The target was a Rhabditida homolog of mesencephalic astrocyte-derived neurotrophic factor: MLAGFAALLLIAGSALAQQKPCEVCVKVLTDAMAKVPEAEKSKPDSITKVIREHCKDTRNKDHKFCFYIGALPESATSIMVDVSKPLSWSMPPEKVCEKLKAKDAQICELKYDKPLDWKNIDLKKMRVKELKNILNEWGEVCKGCTEKSEFVKKIEELKPKYVKEEL

The starting binder was a 121-residue nanobody, numbered sequentially along its chain: QVQLVESGGGLVQAGGSLRLSCAASGYTYSIDLMGWFRQAPGKEREGVAAMEVDSGFTLYADSVKGRFTISRDKGKNTVYLQMDSLKPEDTATYYCAAIYFGGSGGRSVHWGQGTQVTVSS

A model of the two together, with the target as the first chain:
């Protein structure tokens, strides 16, 4: 079971990575900071703008993290200053995330789901939320779906596009 | 399609309380967030409180923290906004929103029609 998921996610070189503290927070901030122009990395407002733009296209756990820090239009409050200001001082994302934990421990409790074993999966036994998350990871939506079977059908139609067989 | 029905608005004196309700029906499957926004005349719509449906995680605007509480009924897609210690600056039209994550572009947002809250001195 674990071997199949490892092959799909290309995580063979990161066997210990799944235990990192605040893994979703660290991943999202690292990815967003890679998009900040070097000349702008000392400017909190520029970092905030890039993080918010990055957050628009995130999915699933990344999107939840973005919601938690106030980087989405739907967020009721913003702690973006507590994110952008330390980043503008070149604080690494890992340390920024530890400081955010003190404000709200749920920020660091977000964890990625286990990789799916596509060889042995039975979509009909999965919860609808899990089926929706599969579609979300692919950037797909089940428009107008009201029944679990419709989600299953949509995933099966899209599976050849997104799930590659092993060689 | 989701339908959002808001209720509970009205006129109240400063220091008073109101409880807003928002019932979601129709296409309620997989709503990711439900929340409250408000818009005062001549101002932009702003977030007040939001809840992630699955986890119950909540966020509040700094201006309402400690005075407003978002909650929901278990097993239903109904959210509430308990508004205590109301101030004249809380006067606004309050909108319920249902937010769906996913697809290209990341999300869709559905708005209720709004309910008026007026706080007099």
């Amino acid at each position: 079971m674990l071997a199949g998921f490892a092959a799909l996610l290309l995580i063979a070189g990161s066997a210990l990575a799944q235990q990192k503290p605040c893994e979703v927070c660290v991943k999202v901030l690292t990815d967003a900071m890679a998009k900040v122009p070097e000349a702008e990395k000392s400017k909190p407002d520029s970092i905030t703008k890039v993080i918010r733009e990055h957050c628009k296209d995130t999915r699933n756990k990344d999107h939840k993290f973005c919601f938690y820090i106030g980087a989405l239009p739907e967020s009721a409050t913003s702690i973006m200053v507590d994110v952008s200001k330390p980043l503008s001082w070149s604080m690494p994302p890992e340390k920024v995330c530890e400081k955010l934990k003190a404000k709200d421990a749920q920020i660091c409790e977000l964890k990625y789901d286990k990789p799916l074993d596509w060889k042995n999966i039975d979509l009909k036994k999965m919860r609808v939320k899990e089926l929706k998350n599969i579609l979300n990871e692919w950037g797909e939506v089940c428009k107008g779906c009201t029944e679990k079977s419709e989600f299953v059908k949509k995933i099966e139609e899209l599976k050849p596009k997104y799930v590659k067989e092993e060689l | 399609q989701v339908q959002l029905v808001e209720s509970g608005g009205g006129l109240v004196q400063a220091g008073g309380s109101l409880r807003l309700s928002c019932a979601a029906s129709g296409y309620t499957y997989s709503i990711d967030l439900m929340g409250w926004f408000r818009q005062a005349p001549g101002k932009e719509r702003e977030g007040v409180a939001a809840m992630e449906v699955d986890s119950g995680f909540t966020l509040y605007a700094d201006s309402v923290k400690g005075r407003f509480t978002i909650s929901r009924d278990k097993g239903k897609n109904t959210v509430y906004l308990q508004m205590d210690s109301l101030k004249p600056e809380d006067t606004a039209t309050y909108y319920c929103a249902a937010i769906y994550f996913g697809g290209s572009g990341g999300r869709s947002v559905h708005w209720g029609q709004g309910t008026q809250v007026t706080v007099s001195s």

The site examined here spanned helices and loops of the target. The helices presented lysines K64, K129 and K132, aromatic F67 and Y68, and polar Q106 and N136, while the loops contributed V141 and the stretch from L72 to T77, including acidic E74. Each swap was judged from a predicted complex, so structures and outcomes alike were computed rather than measured.

Round 1 combined D32S in CDR1 with G102R in CDR3, and this variant was predicted to bind less tightly than the starting design. Both swaps shifted the binder's charge in the positive direction, but neither design could be placed reliably on the target, so contacts offered no explanation.

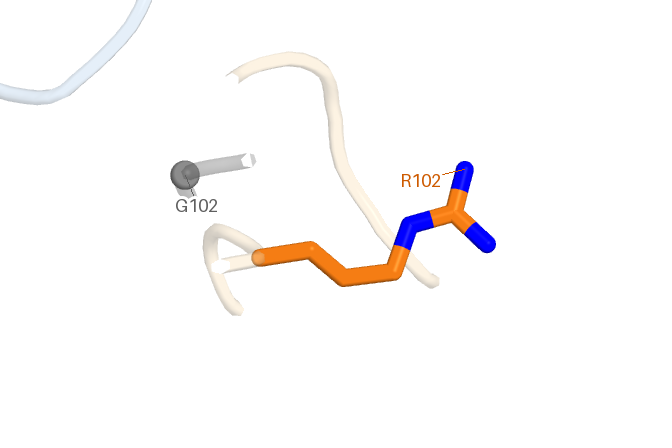
G102R, with the old binder laid onto the new pose and no target residue near enough to draw; close-ups show old side chains in gray, new ones in orange and target residues in blue. Throughout, dashed lines are the polar contacts of just the one model drawn; a bond that most other predictions lack is treated as absent in the text.

Carrying F57V in CDR2 and G106A in CDR3, the binder of round 2 was expected to attach less firmly. An aromatic ring gave way to a small branched group and a glycine gained a methyl, while the binding geometry stayed uncertain.

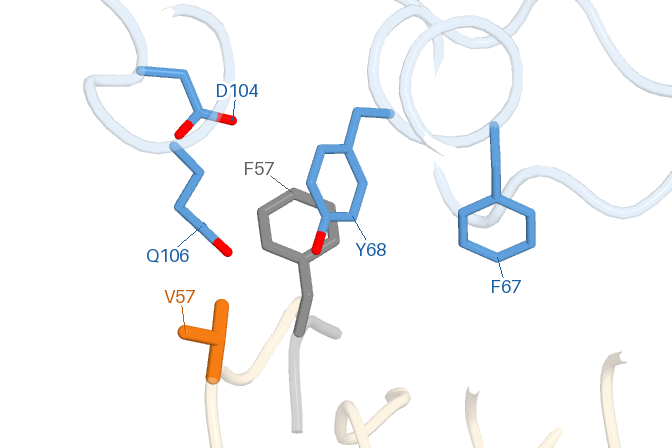
F57V with target residues F67, Y68, D104 and Q106.

In round 3, the prediction placed F57L with the CDR3 swap R107K below the running best. These swaps preserved hydrophobic character and positive charge, respectively, and no dependable pose showed why they fell short.

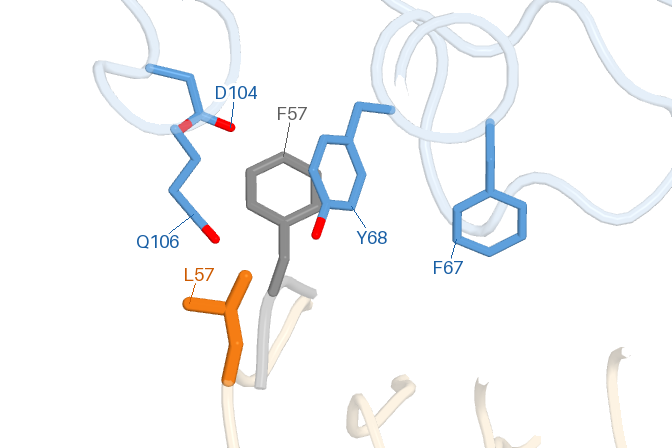
F57L with target residues F67, Y68, D104 and Q106.

The F57T variant of round 4 was predicted to bind less tightly. Made alone, this change to a small polar residue suggested that the ring was useful, though its partners could not be identified.

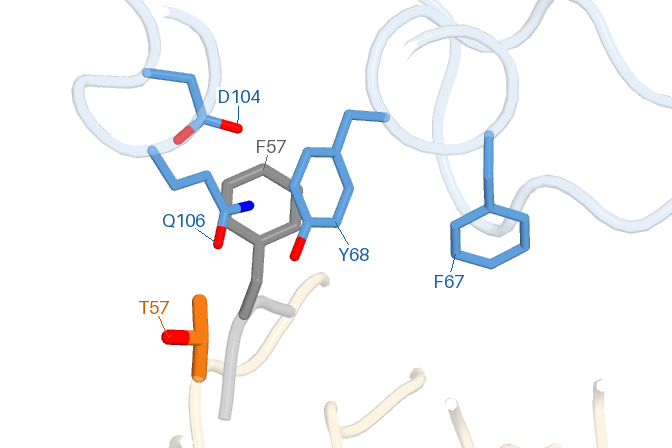
F57T with target residues F67, Y68, D104 and Q106.

With G102L and G106Y in round 5, the binder was expected to hold less firmly. Two flexible CDR3 glycines became bulky residues, and the complex remained poorly defined.

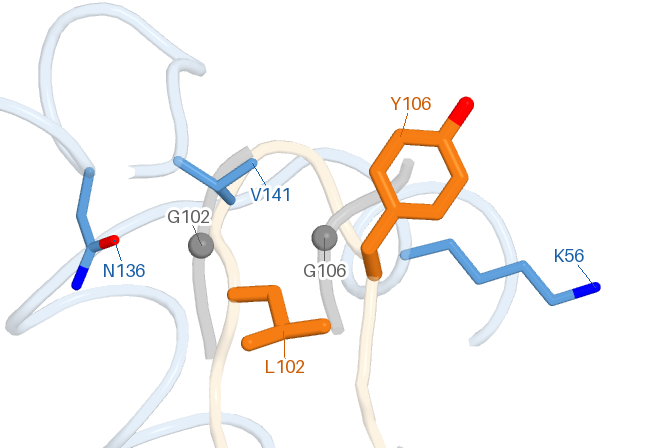
G102L and G106Y with target residues K56, N136 and V141.

Modelling ranked E52I, the swap of round 6, below the running best. Exchanging this CDR2 carboxylate for a branched hydrocarbon left the binder's placement unresolved.

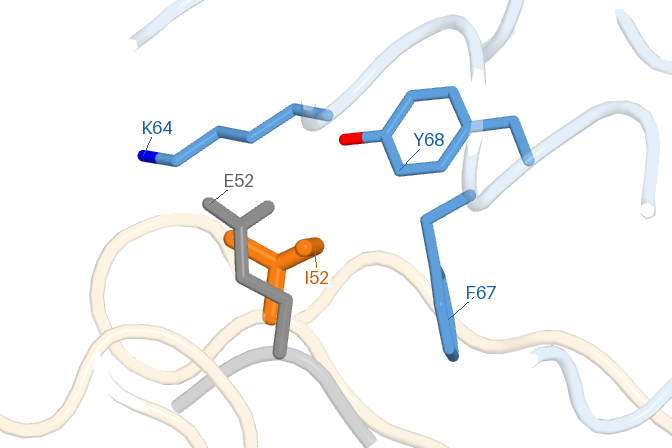
E52I with target residues K64, F67 and Y68.

The F101S variant of round 7 was predicted to bind more weakly. It lacked a CDR3 ring that may have supplied useful surface, but its contacts could not be trusted. The starting design remained the running best.

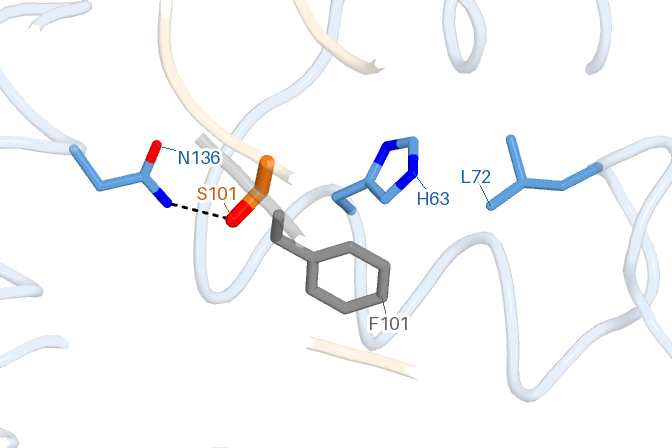
F101S with target residues H63, L72 and N136.

Carrying E52D in round 8, the binder was expected to attach far more firmly, and it became the running best. Where the glutamate design had lacked a clear pose, D52 formed a salt bridge with target K64 and a hydrogen bond to target Y68, and lay against both. Aspartate has the same charge as glutamate but is one methylene shorter. The gain therefore probably came from geometry, with the shorter side chain holding its carboxylate where both partners could reach it.

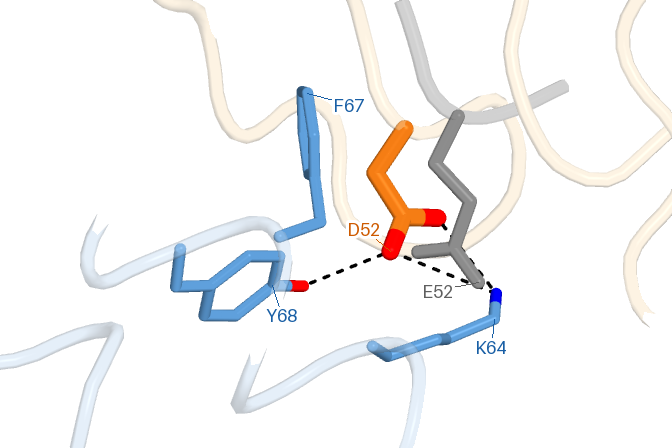
E52D with target residues K64, F67 and Y68.

In round 9, the prediction put D52M with D54G far below the running best. Binder D54 had formed salt bridges with target K64 and K129, complementing the hold of D52 on K64 and Y68. Without the two acids, the binder no longer had a well-defined position. The pair seemed to anchor CDR2 against the lysines, although the double swap could not apportion the loss.

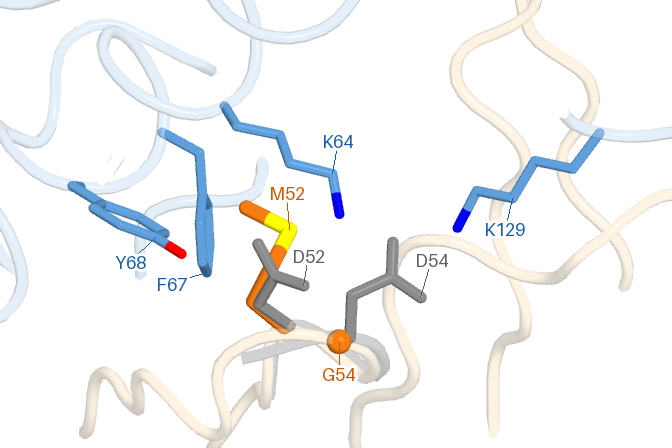
D52M and D54G, laid onto the earlier design's pose, with target residues K64, F67, Y68 and K129.

The L33K variant of round 10 was predicted to bind about as tightly as the running best and was not kept. The CDR1 lysine retained the leucine's contact with target F67 and added a salt bridge to target E74. However, binder D32 now sat near the like charge of E74, and binder D52 lost its hydrogen bond to Y68 and its packing against K64 and Y68. These costs may have cancelled the benefit of the new ion pair.

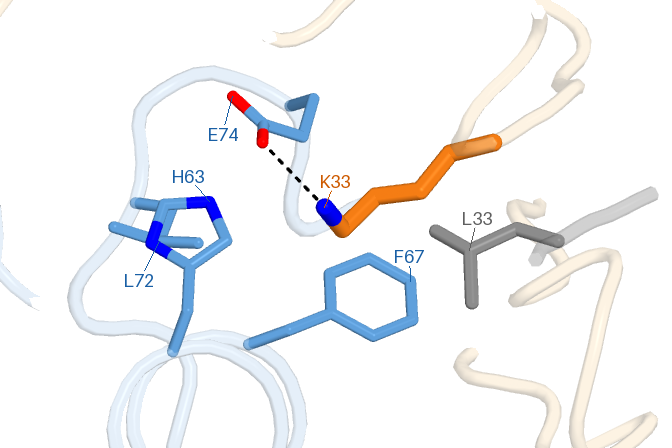
L33K with target residues H63, F67, L72 and E74.

With F57L alone in round 11, the binder was expected to attach less firmly. The phenylalanine had rested against target Y68, D104 and Q106, whereas leucine reached only Q106. Binder S55 also lost its hydrogen bond to Y68, and gains elsewhere, including a backbone hydrogen bond from binder T58 to Q106, did not compensate. A broad, flat ring apparently spanned this patch better than an aliphatic chain, and F57 stayed.

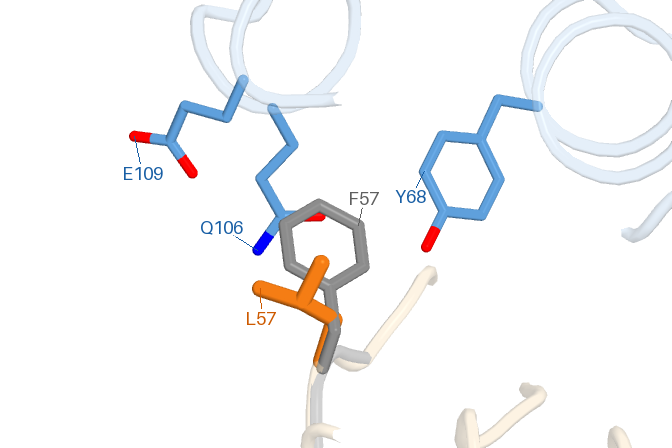
F57L, with the old binder laid onto the new pose, and target residues Y68, Q106 and E109.

Modelling placed D52M with I99N, in round 12, far below the running best. Methionine could not reproduce the aspartate's salt bridge to target K64, and asparagine replaced a CDR3 isoleucine that had leaned on target E74. The pose again became unreliable. Both variants bearing D52M had now fared this way, which implicated that swap without isolating it.

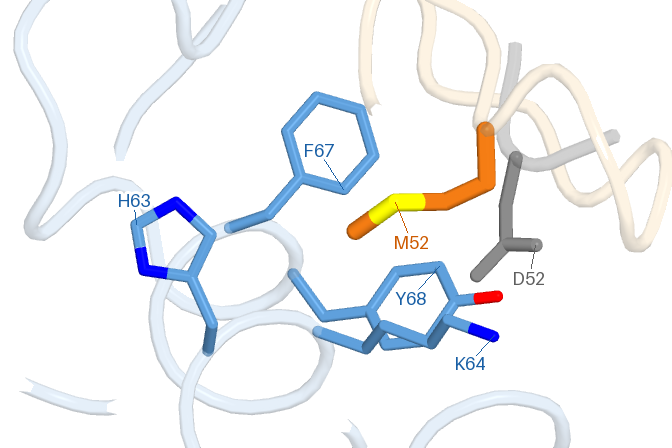
D52M with target residues H63, K64, F67 and Y68.

The variant of round 13, with L33I and L59M, was predicted to bind more tightly and became the running best. I33 met target F67 as leucine had. In CDR2, M59 kept the leucine's contacts with target F67 and S75 and extended to A76 and T77, plausibly because its longer, flexible chain could follow the loop. Binder I99 and F101 also closed onto F67, and binder D32 gained a salt bridge to target K132. Neither swap could be credited separately.

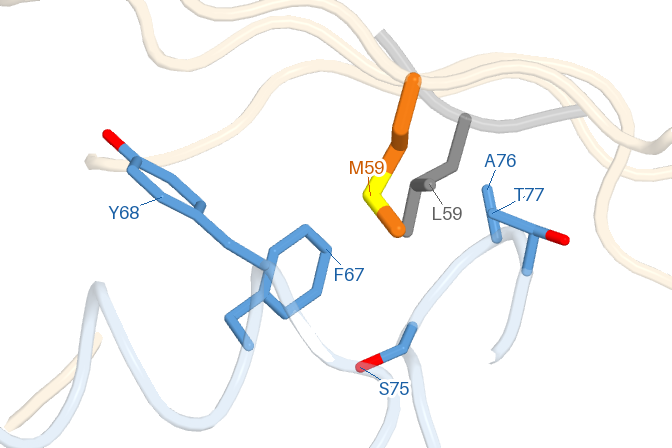
L59M with target residues F67, Y68, S75, A76 and T77.

Carrying I31M and I99F in round 14, the binder was expected to attach with about equal firmness. F99 met the same target residues as isoleucine, F67 and E74, but M31 in CDR1 lost the backbone hydrogen bond to target K129, and the pose shifted. Binder F101 and R107 gained hydrogen bonds to the target backbone at N60 and K56, while binder Y29 and S30 lost their hold on target V128 and K132. Contacts seemed merely to have been traded, and neither swap was retained.

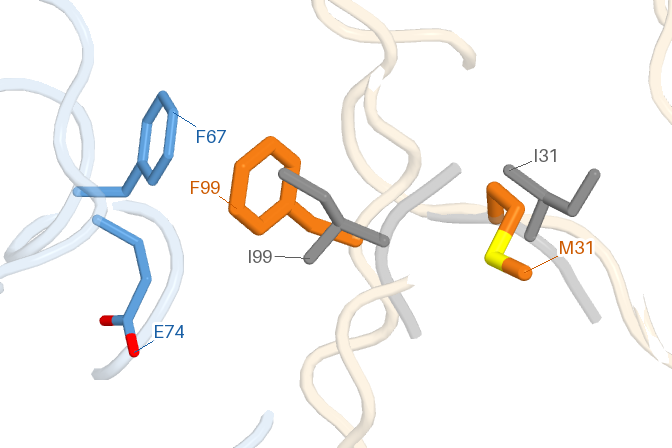
I99F and I31M with target residues F67 and E74.

In round 15, the prediction ranked S30T with G106M above the running best, and both were carried forward. Like serine, T30 lay against target K132 and made a backbone hydrogen bond to it. M106 only grazed target V141, where glycine had lacked a steady partner. These direct contacts explained little. A small adjustment of the interface may have helped, since binder D54 now packed against target K129 and binder F101 gained a backbone hydrogen bond to K132, although binder M59 left target A76.

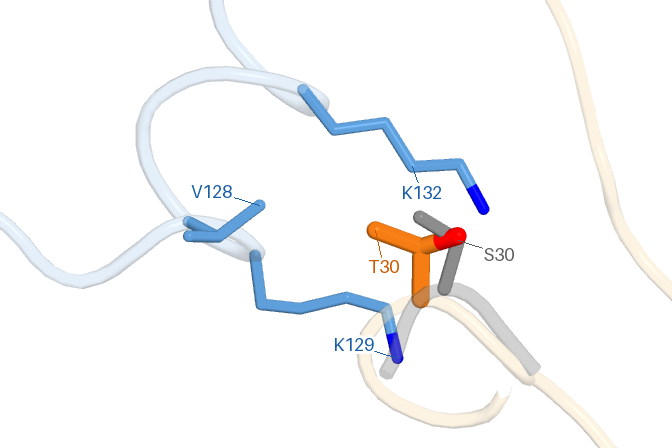
S30T with target residues V128, K129 and K132.

The G102Y variant of round 16 was predicted to bind more tightly than the running best and replaced it. Glycine had only brushed target N136, whereas tyrosine settled against target K132 and V141, and binder R107 gained contact with target L72. The ring probably supplied a surface for the valine and the hydrocarbon stem of the lysine. Arginine and leucine had appeared here in poorer variants, but alongside other swaps and before E52D, so they made no clean comparison.

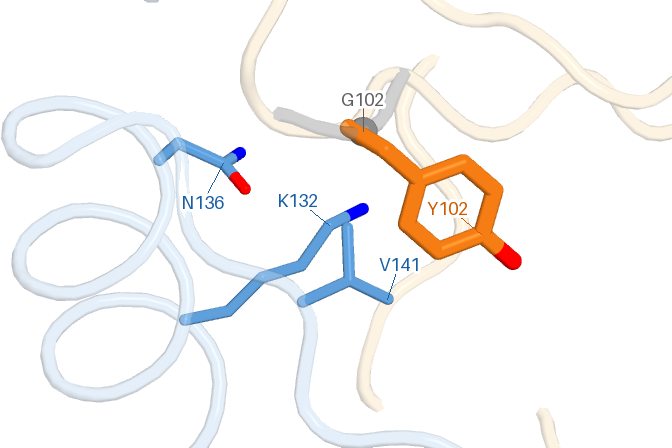
G102Y with target residues K132, N136 and V141.

The best design overall carried S30T, L33I, E52D, L59M, G102Y and G106M, had a confidently modelled interface, and was predicted to bind far better than the start: QVQLVESGGGLVQAGGSLRLSCAASGYTYTIDIMGWFRQAPGKEREGVAAMDVDSGFTMYADSVKGRFTISRDKGKNTVYLQMDSLKPEDTATYYCAAIYFYGSGMRSVHWGQGTQVTVSS

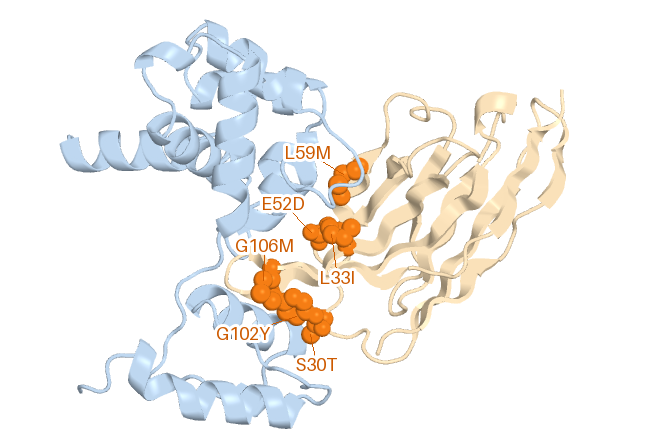
The whole final complex, with the target in pale blue, the binder in pale orange and the side chains that differ from the start as orange spheres.

The predictions favored, above all, well-placed acids facing the target's lysines. Aspartate at binder position 52, engaging target K64 and Y68, gave the only large gain, and glutamate was no substitute. In the final model, binder D54 also paired with K64 and K129, and binder D32 with K64 and K132.

Around those charges, the predictions favored hydrophobic cover for the target's aromatic residues: binder I33, M59, I99 and F101 around F67, and the ring of binder F57 against Y68 and Q106. Tyrosine at binder position 102 extended the interface over target K132 and V141, while binder positions 30 and 31 held K132 and K129 through backbone hydrogen bonds. The changes to avoid were removing the CDR2 acids and replacing the rings at binder positions 57 and 101 with smaller side chains. An extra salt bridge or a larger side chain brought no predicted advantage when existing contacts were lost in exchange.